Q: The target is an anti-sigma factor antagonist from Paenibacillus: MENSLQGKIQLLKWNKDVTLKNVDEFRVTILKLIEGDSAGLILELTDVSYLNSAGLGVIADAVLTAGRMGKELVIAGVQSTVGEIFEIVHFSTLMKIFADLNDAYDYLNGVRNE

The starting minibinder is: SLERLIEIAEREVDKIPNPRVRRIFRRGVDDLKDFVKRNPDLTIEEFLQIFTIFVRDHWYQSGRLSGELEEIKRIVAEIAEEVLQ

A: All structures and changes in binding described here are predictions, not measurements.

Q: The first mutant changes binder Gly67, a loop residue with no lasting target contact, to Ser. Should we consider it a downgrade from the starting design, our reference?

A: Yes, a predicted downgrade, so Gly67 stays. Serine makes no lasting contact either, so the interface doesn't explain this. The loop may need glycine's backbone freedom.

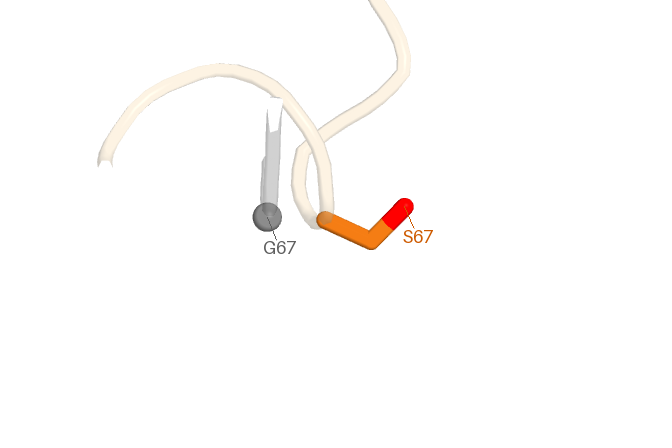
Binder Gly67 to Ser, with the old side chain gray and the new one orange; target residues, blue in close-ups, are too distant to appear here. The close-ups each come from a single predicted structure, whose polar contacts are dashed; some don't hold up in repeat predictions, and the text doesn't count them.

Q: Next come Asp31 to Glu in binder helix 2, with Asp57 to Gly and Gln61 to Glu in helix 3. Asp31 grazes target Ser53, the other two hydrogen-bond to it, and Asp57 also rests against target Ser53 and Leu56. Does this mutant bind more poorly, as my colleague thinks?

A: No, it is predicted to bind more strongly and becomes the reference. Glu31 hydrogen-bonds to target Ser53, Glu61 bonds to that serine's backbone and meets target Asn52, and Gly57 makes only glancing contacts. Binder His58 also reaches the serine, and Gln49 bonds to target Thr93, though Ile53 loses target Leu94. Removing Asp57's side chain may let the helix settle better, but no edit can be credited individually.

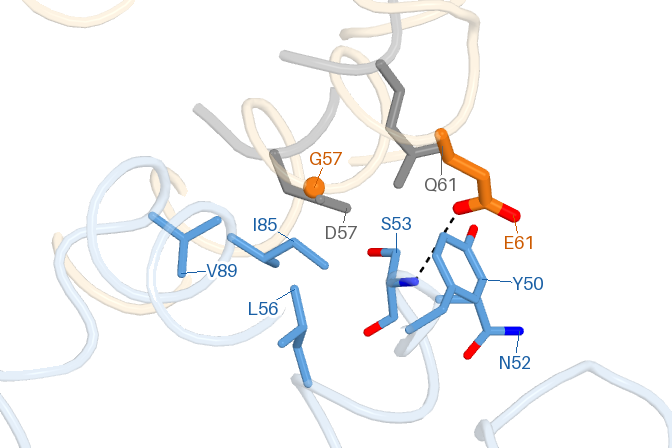
Binder Asp57 to Gly and Gln61 to Glu, near target Asn52, Ser53, Leu56 and Val89.

Q: Binder His58 now lies against target Ser53. Assess whether His58 to Gln damages binding.

A: It doesn't; predicted binding improves, and the edit is kept. Gln58 lies against the same serine, so the contacts don't explain the gain. A flexible amide may fit there more easily than a ring.

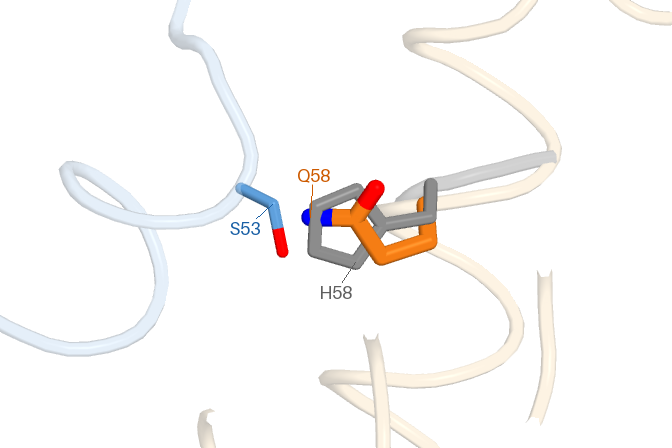
Binder His58 to Gln, beside target Ser53.

Q: Tyr60, in binder helix 3, touches target Tyr50, Ile85 and Ile88. Is Tyr60 to Ile a downgrade?

A: No, a predicted upgrade, and the new reference. Ile60 keeps both target isoleucines and gives up Tyr50, while binder Gln49 loses its bond to target Thr93. A compact aliphatic side chain probably suits this hydrophobic patch better than a bulky phenol.

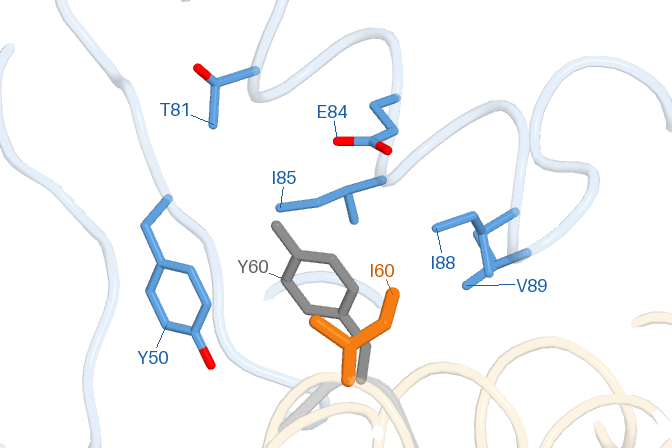
Binder Tyr60 to Ile, near target Tyr50, Ile85 and Ile88.

Q: Take Phe35 to Tyr, Glu46 to Leu and Glu61 to Asp together. Binder Phe35, in helix 2, covers target Ala60, Asp61 and Leu64; Glu46, in helix 3, brushes that leucine; Glu61 bonds to the backbone of target Ser53. Is my colleague right to expect poorer binding?

A: Yes, modelled binding is weaker, and the edits are dropped. Tyr35 hydrogen-bonds to target Asp61 but leaves Ala60 and Leu64. Binder Leu46 meets target Leu64, and the binder's new Asp61 keeps the backbone bond and adds one to target Tyr50. Binder Gln49 loses target Leu94. Lost packing may outweigh the new bonds, though the edits' effects are entangled.

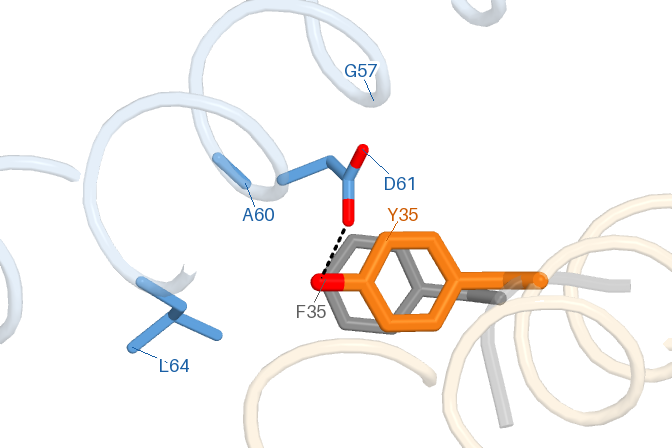
Binder Phe35 to Tyr, with target Gly57, Ala60, Asp61 and Leu64.

Q: Assess whether binder Phe35 to Tyr alone, over that same patch, damages binding.

A: It does; predicted binding suffers, so Phe35 stays. Tyrosine again trades target Ala60 and Leu64 for a bond to target Asp61, and binder Asn39 loses its own bond to that aspartate. The hydroxyl seems to draw the ring off its hydrophobic seat while merely replacing an existing bond.

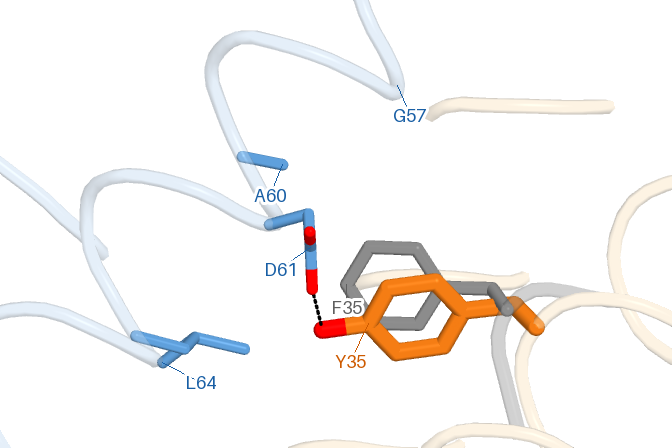
Binder Phe35 to Tyr alone, near target Ala60, Asp61 and Leu64.

Q: Binder Glu61 hydrogen-bonds to the backbone of target Ser53. Would Glu61 to Ile be a downgrade?

A: Yes, a computed downgrade, and it is not kept. Ile61 touches the serine, but its side chain cannot hydrogen-bond, and binder Gln58 loses contact there. A salt bridge appears between binder Asp41 and target Arg68, apparently too little to make up for the missing bond.

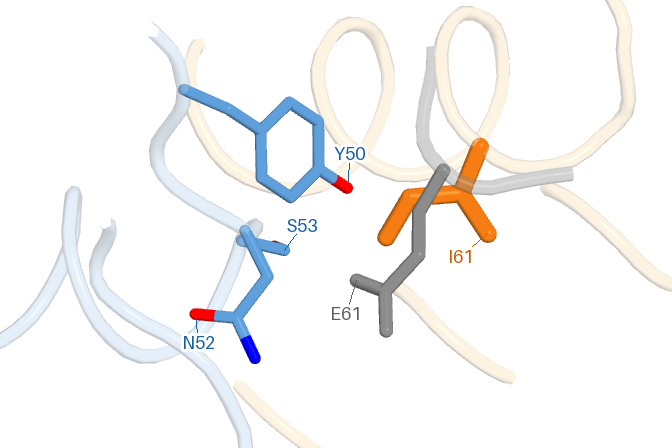
Binder Glu61 to Ile, with target Tyr50, Asn52 and Ser53.

Q: Now Glu31 to Asp, Ile53 to Val and Glu61 to Lys. Both binder glutamates bond to target Ser53, and Glu31 also to the backbone of target Ala54. Binder Ile53, in helix 3, nestles against target Val89, Phe91 and Leu94. Is it true that this mutant binds more poorly?

A: Yes, far more poorly in the prediction, so the reference stands. Asp31 retains only its bond to the serine, Val53 misses target Leu94, and Lys61 finds no stable partner. Shorter side chains and a reversed charge probably weaken two patches at once, in unknown proportions.

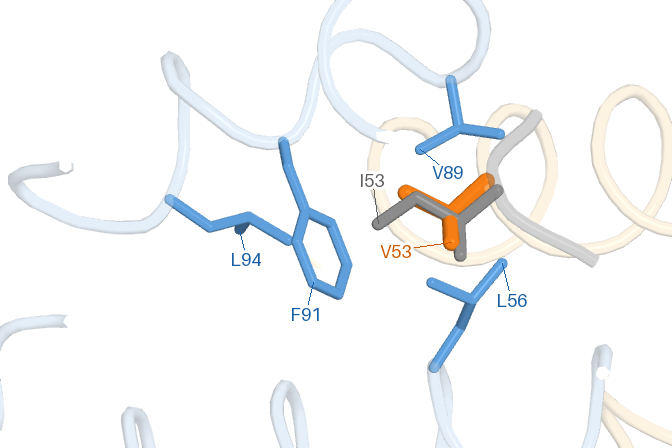
Binder Ile53 to Val, with target Leu56, Val89, Phe91 and Leu94.

Q: Assess whether Glu46 to Gln, Ile50 to Tyr and Ile53 to Ala damage binding. Binder Glu46 skims target Leu64, Ile50 skims target Ala60 and Leu94, and Ile53 holds target Val89, Phe91 and Leu94.

A: They do; predicted binding suffers greatly, and none is kept. Gln46 loses contact, Tyr50 spreads over target Ala60, Leu64 and Leu94, and Ala53 reaches only target Val89. Shrinking Ile53 plausibly costs more than the tyrosine and several new contacts elsewhere repay, though that edit isn't isolated.

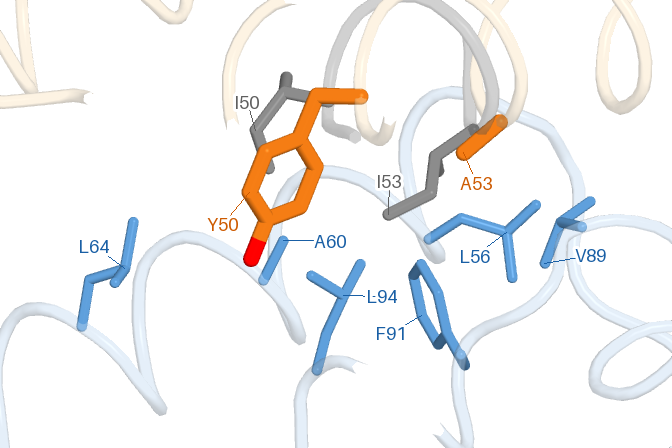
Binder Ile53 to Ala and Ile50 to Tyr, near target Ala60, Leu64, Val89, Phe91 and Leu94.

Q: Binder Gln49 leans on target Leu94, Trp59 leans on target Ile88, and the binder's loop residue Arg64 forms a salt bridge with target Glu84. Is combining Gln49 to Ile, Trp59 to Thr and Arg64 to Gly a downgrade?

A: Yes, a large predicted downgrade, leaving the reference unchanged. Ile49 still meets the leucine, but Thr59 and Gly64 hold nothing steadily, and binder Ile53 slips off target Val89. Losing both the broad indole surface and the charge pair is the likely cause.

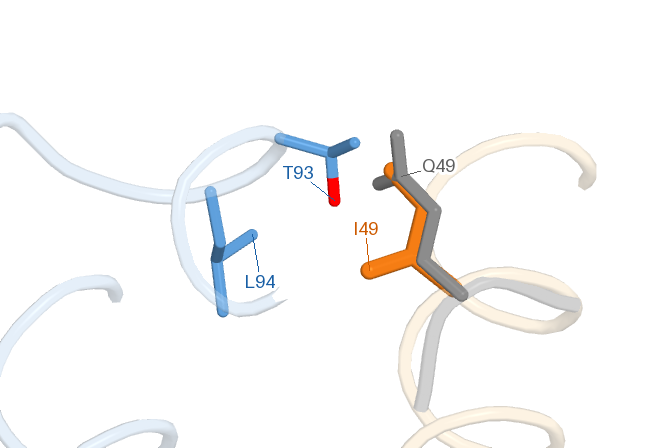
Binder Gln49 to Ile, beside target Thr93 and Leu94.

Q: Binder Phe35 to Asp replaces the ring lying on target Ala60, Asp61 and Leu64. My colleague expects poorer binding. Is that so?

A: Yes, computed binding is far weaker, and Phe35 remains. Asp35 has no lasting contact, binder Glu31 loses both its hydrogen bonds to the target, and Asn39 loses one to target Arg68. A carboxylate probably suits neither the nonpolar surface nor the negative charge of target Asp61.

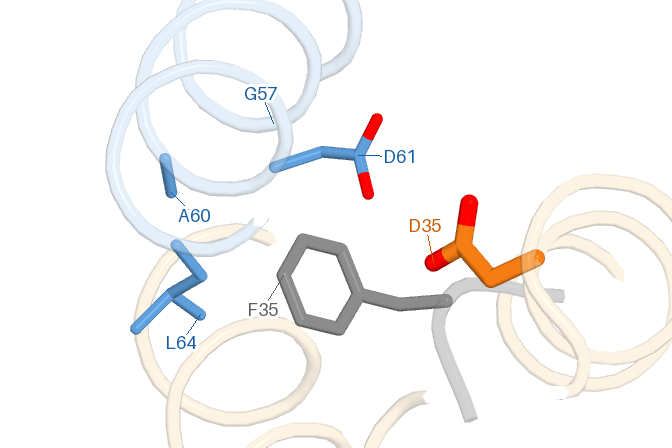
Binder Phe35 to Asp, near target Ala60, Asp61 and Leu64.

Q: Arg56, in binder helix 3, lies along target Ile88 and Val89, hydrogen-bonding to the target's Ile88 backbone and His90. Assess whether Arg56 to Ile damages binding.

A: It does; modelled binding suffers, so Arg56 stays. Ile56 preserves the packing but neither bond, and binder Ile60 loses target Ile88. Arginine's polar tip appears to supply something that nonpolar contact alone cannot.

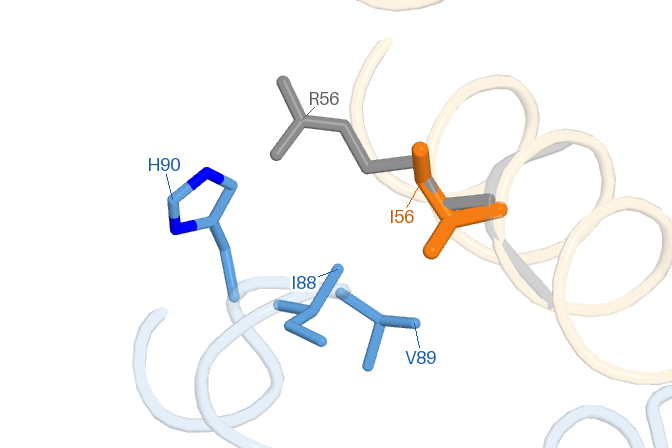
Binder Arg56 to Ile, with target Ile88, Val89 and His90.

Q: Binder Glu46 only brushes target Leu64. Is Glu46 to Leu, by itself, a downgrade?

A: No, essentially a lateral move in the prediction, and it isn't adopted. Leu46 just grazes target Leu64 and Leu94, probably burying too little surface to matter.

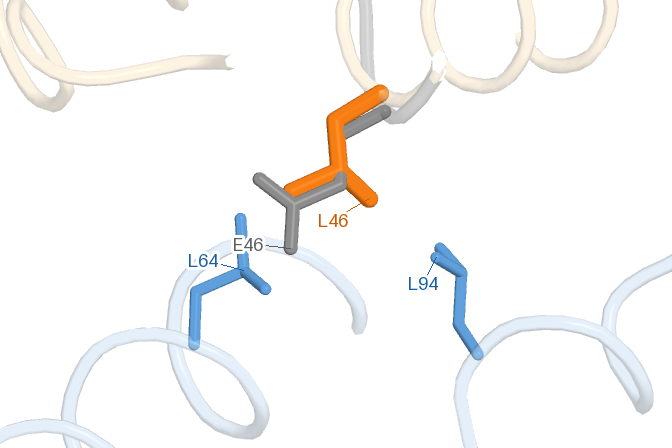
Binder Glu46 to Leu, with target Leu64 and Leu94.

Q: Consider Arg38 to Asn, Phe54 to Pro and Gly57 to Asp. Binder Arg38 sits near the similarly charged target Arg27, and Phe54 covers target Gly57. The binder's own Gly57 lightly touches target Ser53, Leu56 and Val89. Is binding poorer, as my colleague suspects?

A: Yes, it is predicted to be far poorer, and the edits are discarded. No reliable bound arrangement emerges, so new contacts can't be described. Proline may disrupt helix 3, and aspartate may crowd the interface, but neither effect is isolated.

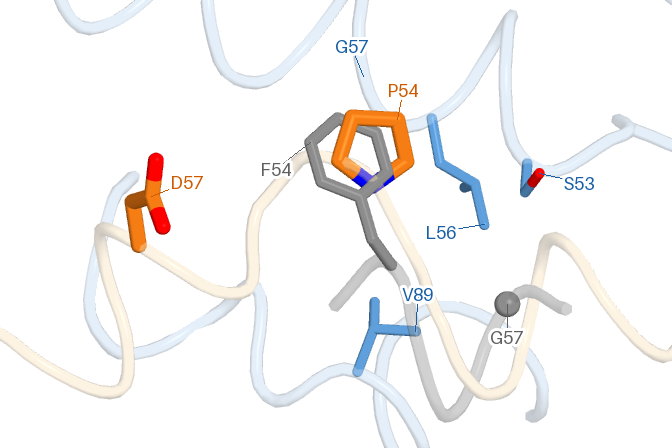
Binder Phe54 to Pro and Gly57 to Asp, with target Ser53, Leu56, Gly57 and Val89.

Q: Assess whether binder Ile53 to Arg, at the contact with target Val89, Phe91 and Leu94, damages binding.

A: It does; predicted binding suffers severely, and Ile53 stays. The mutant cannot be placed on the target with confidence. This hydrophobic patch presumably cannot accommodate a long, charged side chain.

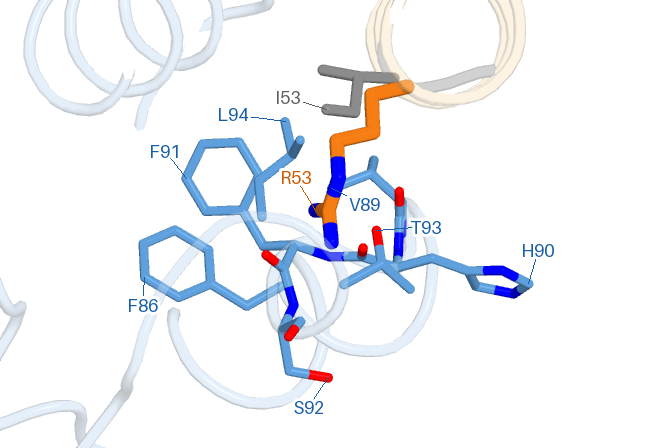
Binder Ile53 to Arg, overlaid on the reference pose, near target Val89, Phe91 and Leu94.

Q: Glu68, in binder helix 4, has no regular contact with the target. Should Glu68 to Ile count as a downgrade?

A: No, the computed result is about level, and the reference stands. Ile68 doesn't engage the target either, which probably explains the indifference.

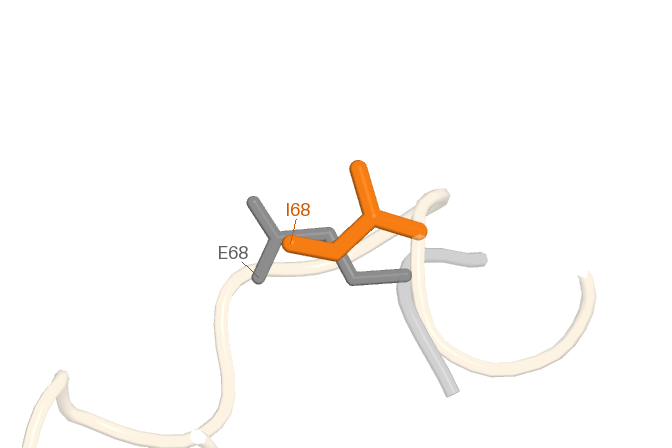
Binder Glu68 to Ile, with no target residue near enough to show.

Q: Arg38, in binder helix 2, is close to target Arg27. Is my colleague correct that Arg38 to Lys weakens binding?

A: No, predicted binding is comparable, and Arg38 is retained. Lysine leaves a positive charge beside the target arginine, so any repulsion likely persists.

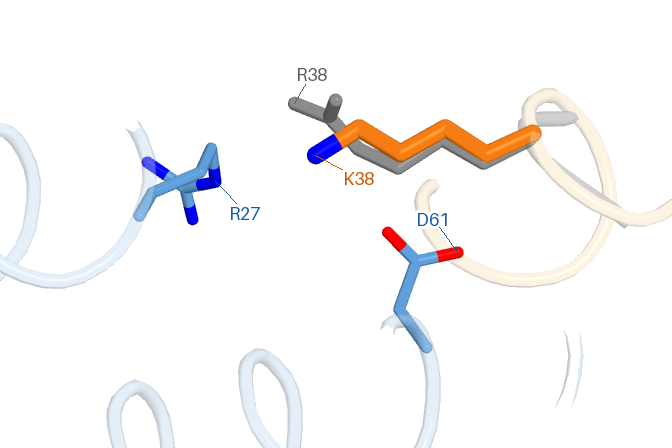
Binder Arg38 to Lys, with target Arg27 and Asp61.

Q: Assess whether binder Glu46 to Asn, at that light contact with target Leu64, damages binding.

A: It doesn't; modelled binding is stable, and the reference is unchanged. Asn46 skims target Leu64 and Leu94. Acidic, nonpolar and neutral polar side chains fare alike here, suggesting a peripheral position.

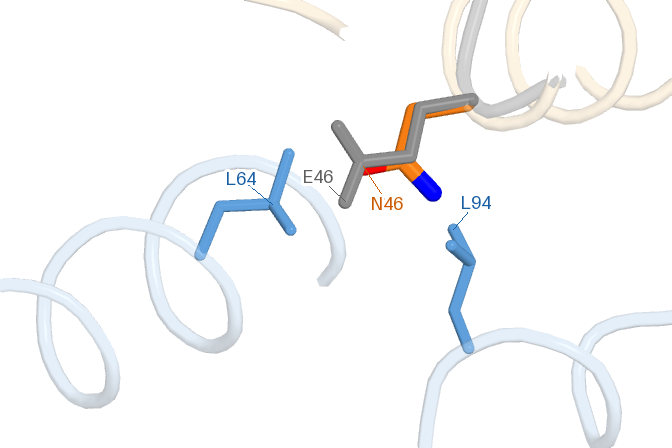
Binder Glu46 to Asn, with target Leu64 and Leu94.

Q: Binder Glu31 bonds to target Ser53 and Ala54, Ile60 rests on target Ile85 and Ile88, and Arg64 pairs with target Glu84. Is the mutant with Glu31 to Asn, Ile60 to Gly and Arg64 to Pro a downgrade?

A: Yes, a steep predicted downgrade, and it is set aside. Its position on the target is too uncertain to assign contacts. The edits probably remove polar and nonpolar anchors together, and glycine and proline may also unsettle the backbone.

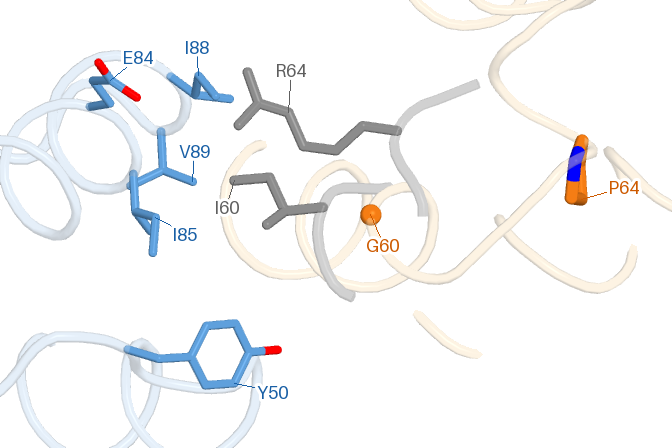
Binder Ile60 to Gly and Arg64 to Pro, near target Glu84, Ile85 and Ile88.

Q: Which design is best overall?

A: The one carrying Asp31 to Glu, Asp57 to Gly, His58 to Gln, Tyr60 to Ile and Gln61 to Glu. It is predicted to bind far better than the start, with a confidently modelled interface: SLERLIEIAEREVDKIPNPRVRRIFRRGVDELKDFVKRNPDLTIEEFLQIFTIFVRGQWIESGRLSGELEEIKRIVAEIAEEVLQ

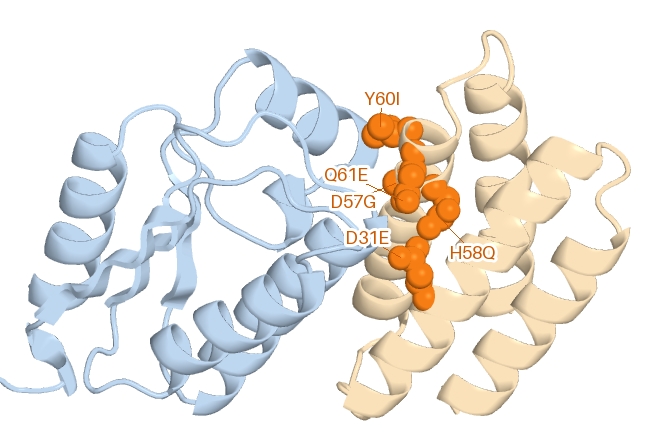
The whole final complex, with the target pale blue, the binder pale orange and side chains that differ from the start as orange spheres.

Q: What does this target want from a binder?

A: The predictions favor hydrophobic side chains on three patches: binder Phe35 on target Ala60 and Leu64, binder Ile53 on target Val89, Phe91 and Leu94, and binder Ile60 on target Ile85 and Ile88.

They also favor well-placed hydrogen bonds, from binder Glu61 to the backbone of target Ser53 and from binder Arg56 to target Ile88 and His90, with binder Gln58 resting against the serine. Binder Glu31, a tiny Gly57, aromatic Phe54 and Trp59, and the Arg64 salt bridge to target Glu84 look useful too, though they change only alongside other edits. Binder positions 46 and 68 tolerate the single edits tried.

For predicted binding, avoid charge in place of binder Phe35 or Ile53, a hydroxyl on Phe35, nonpolar replacements for Arg56 or Glu61, and serine in place of Gly67. Less certainly, avoid shrinking Ile53 or putting proline in helix 3.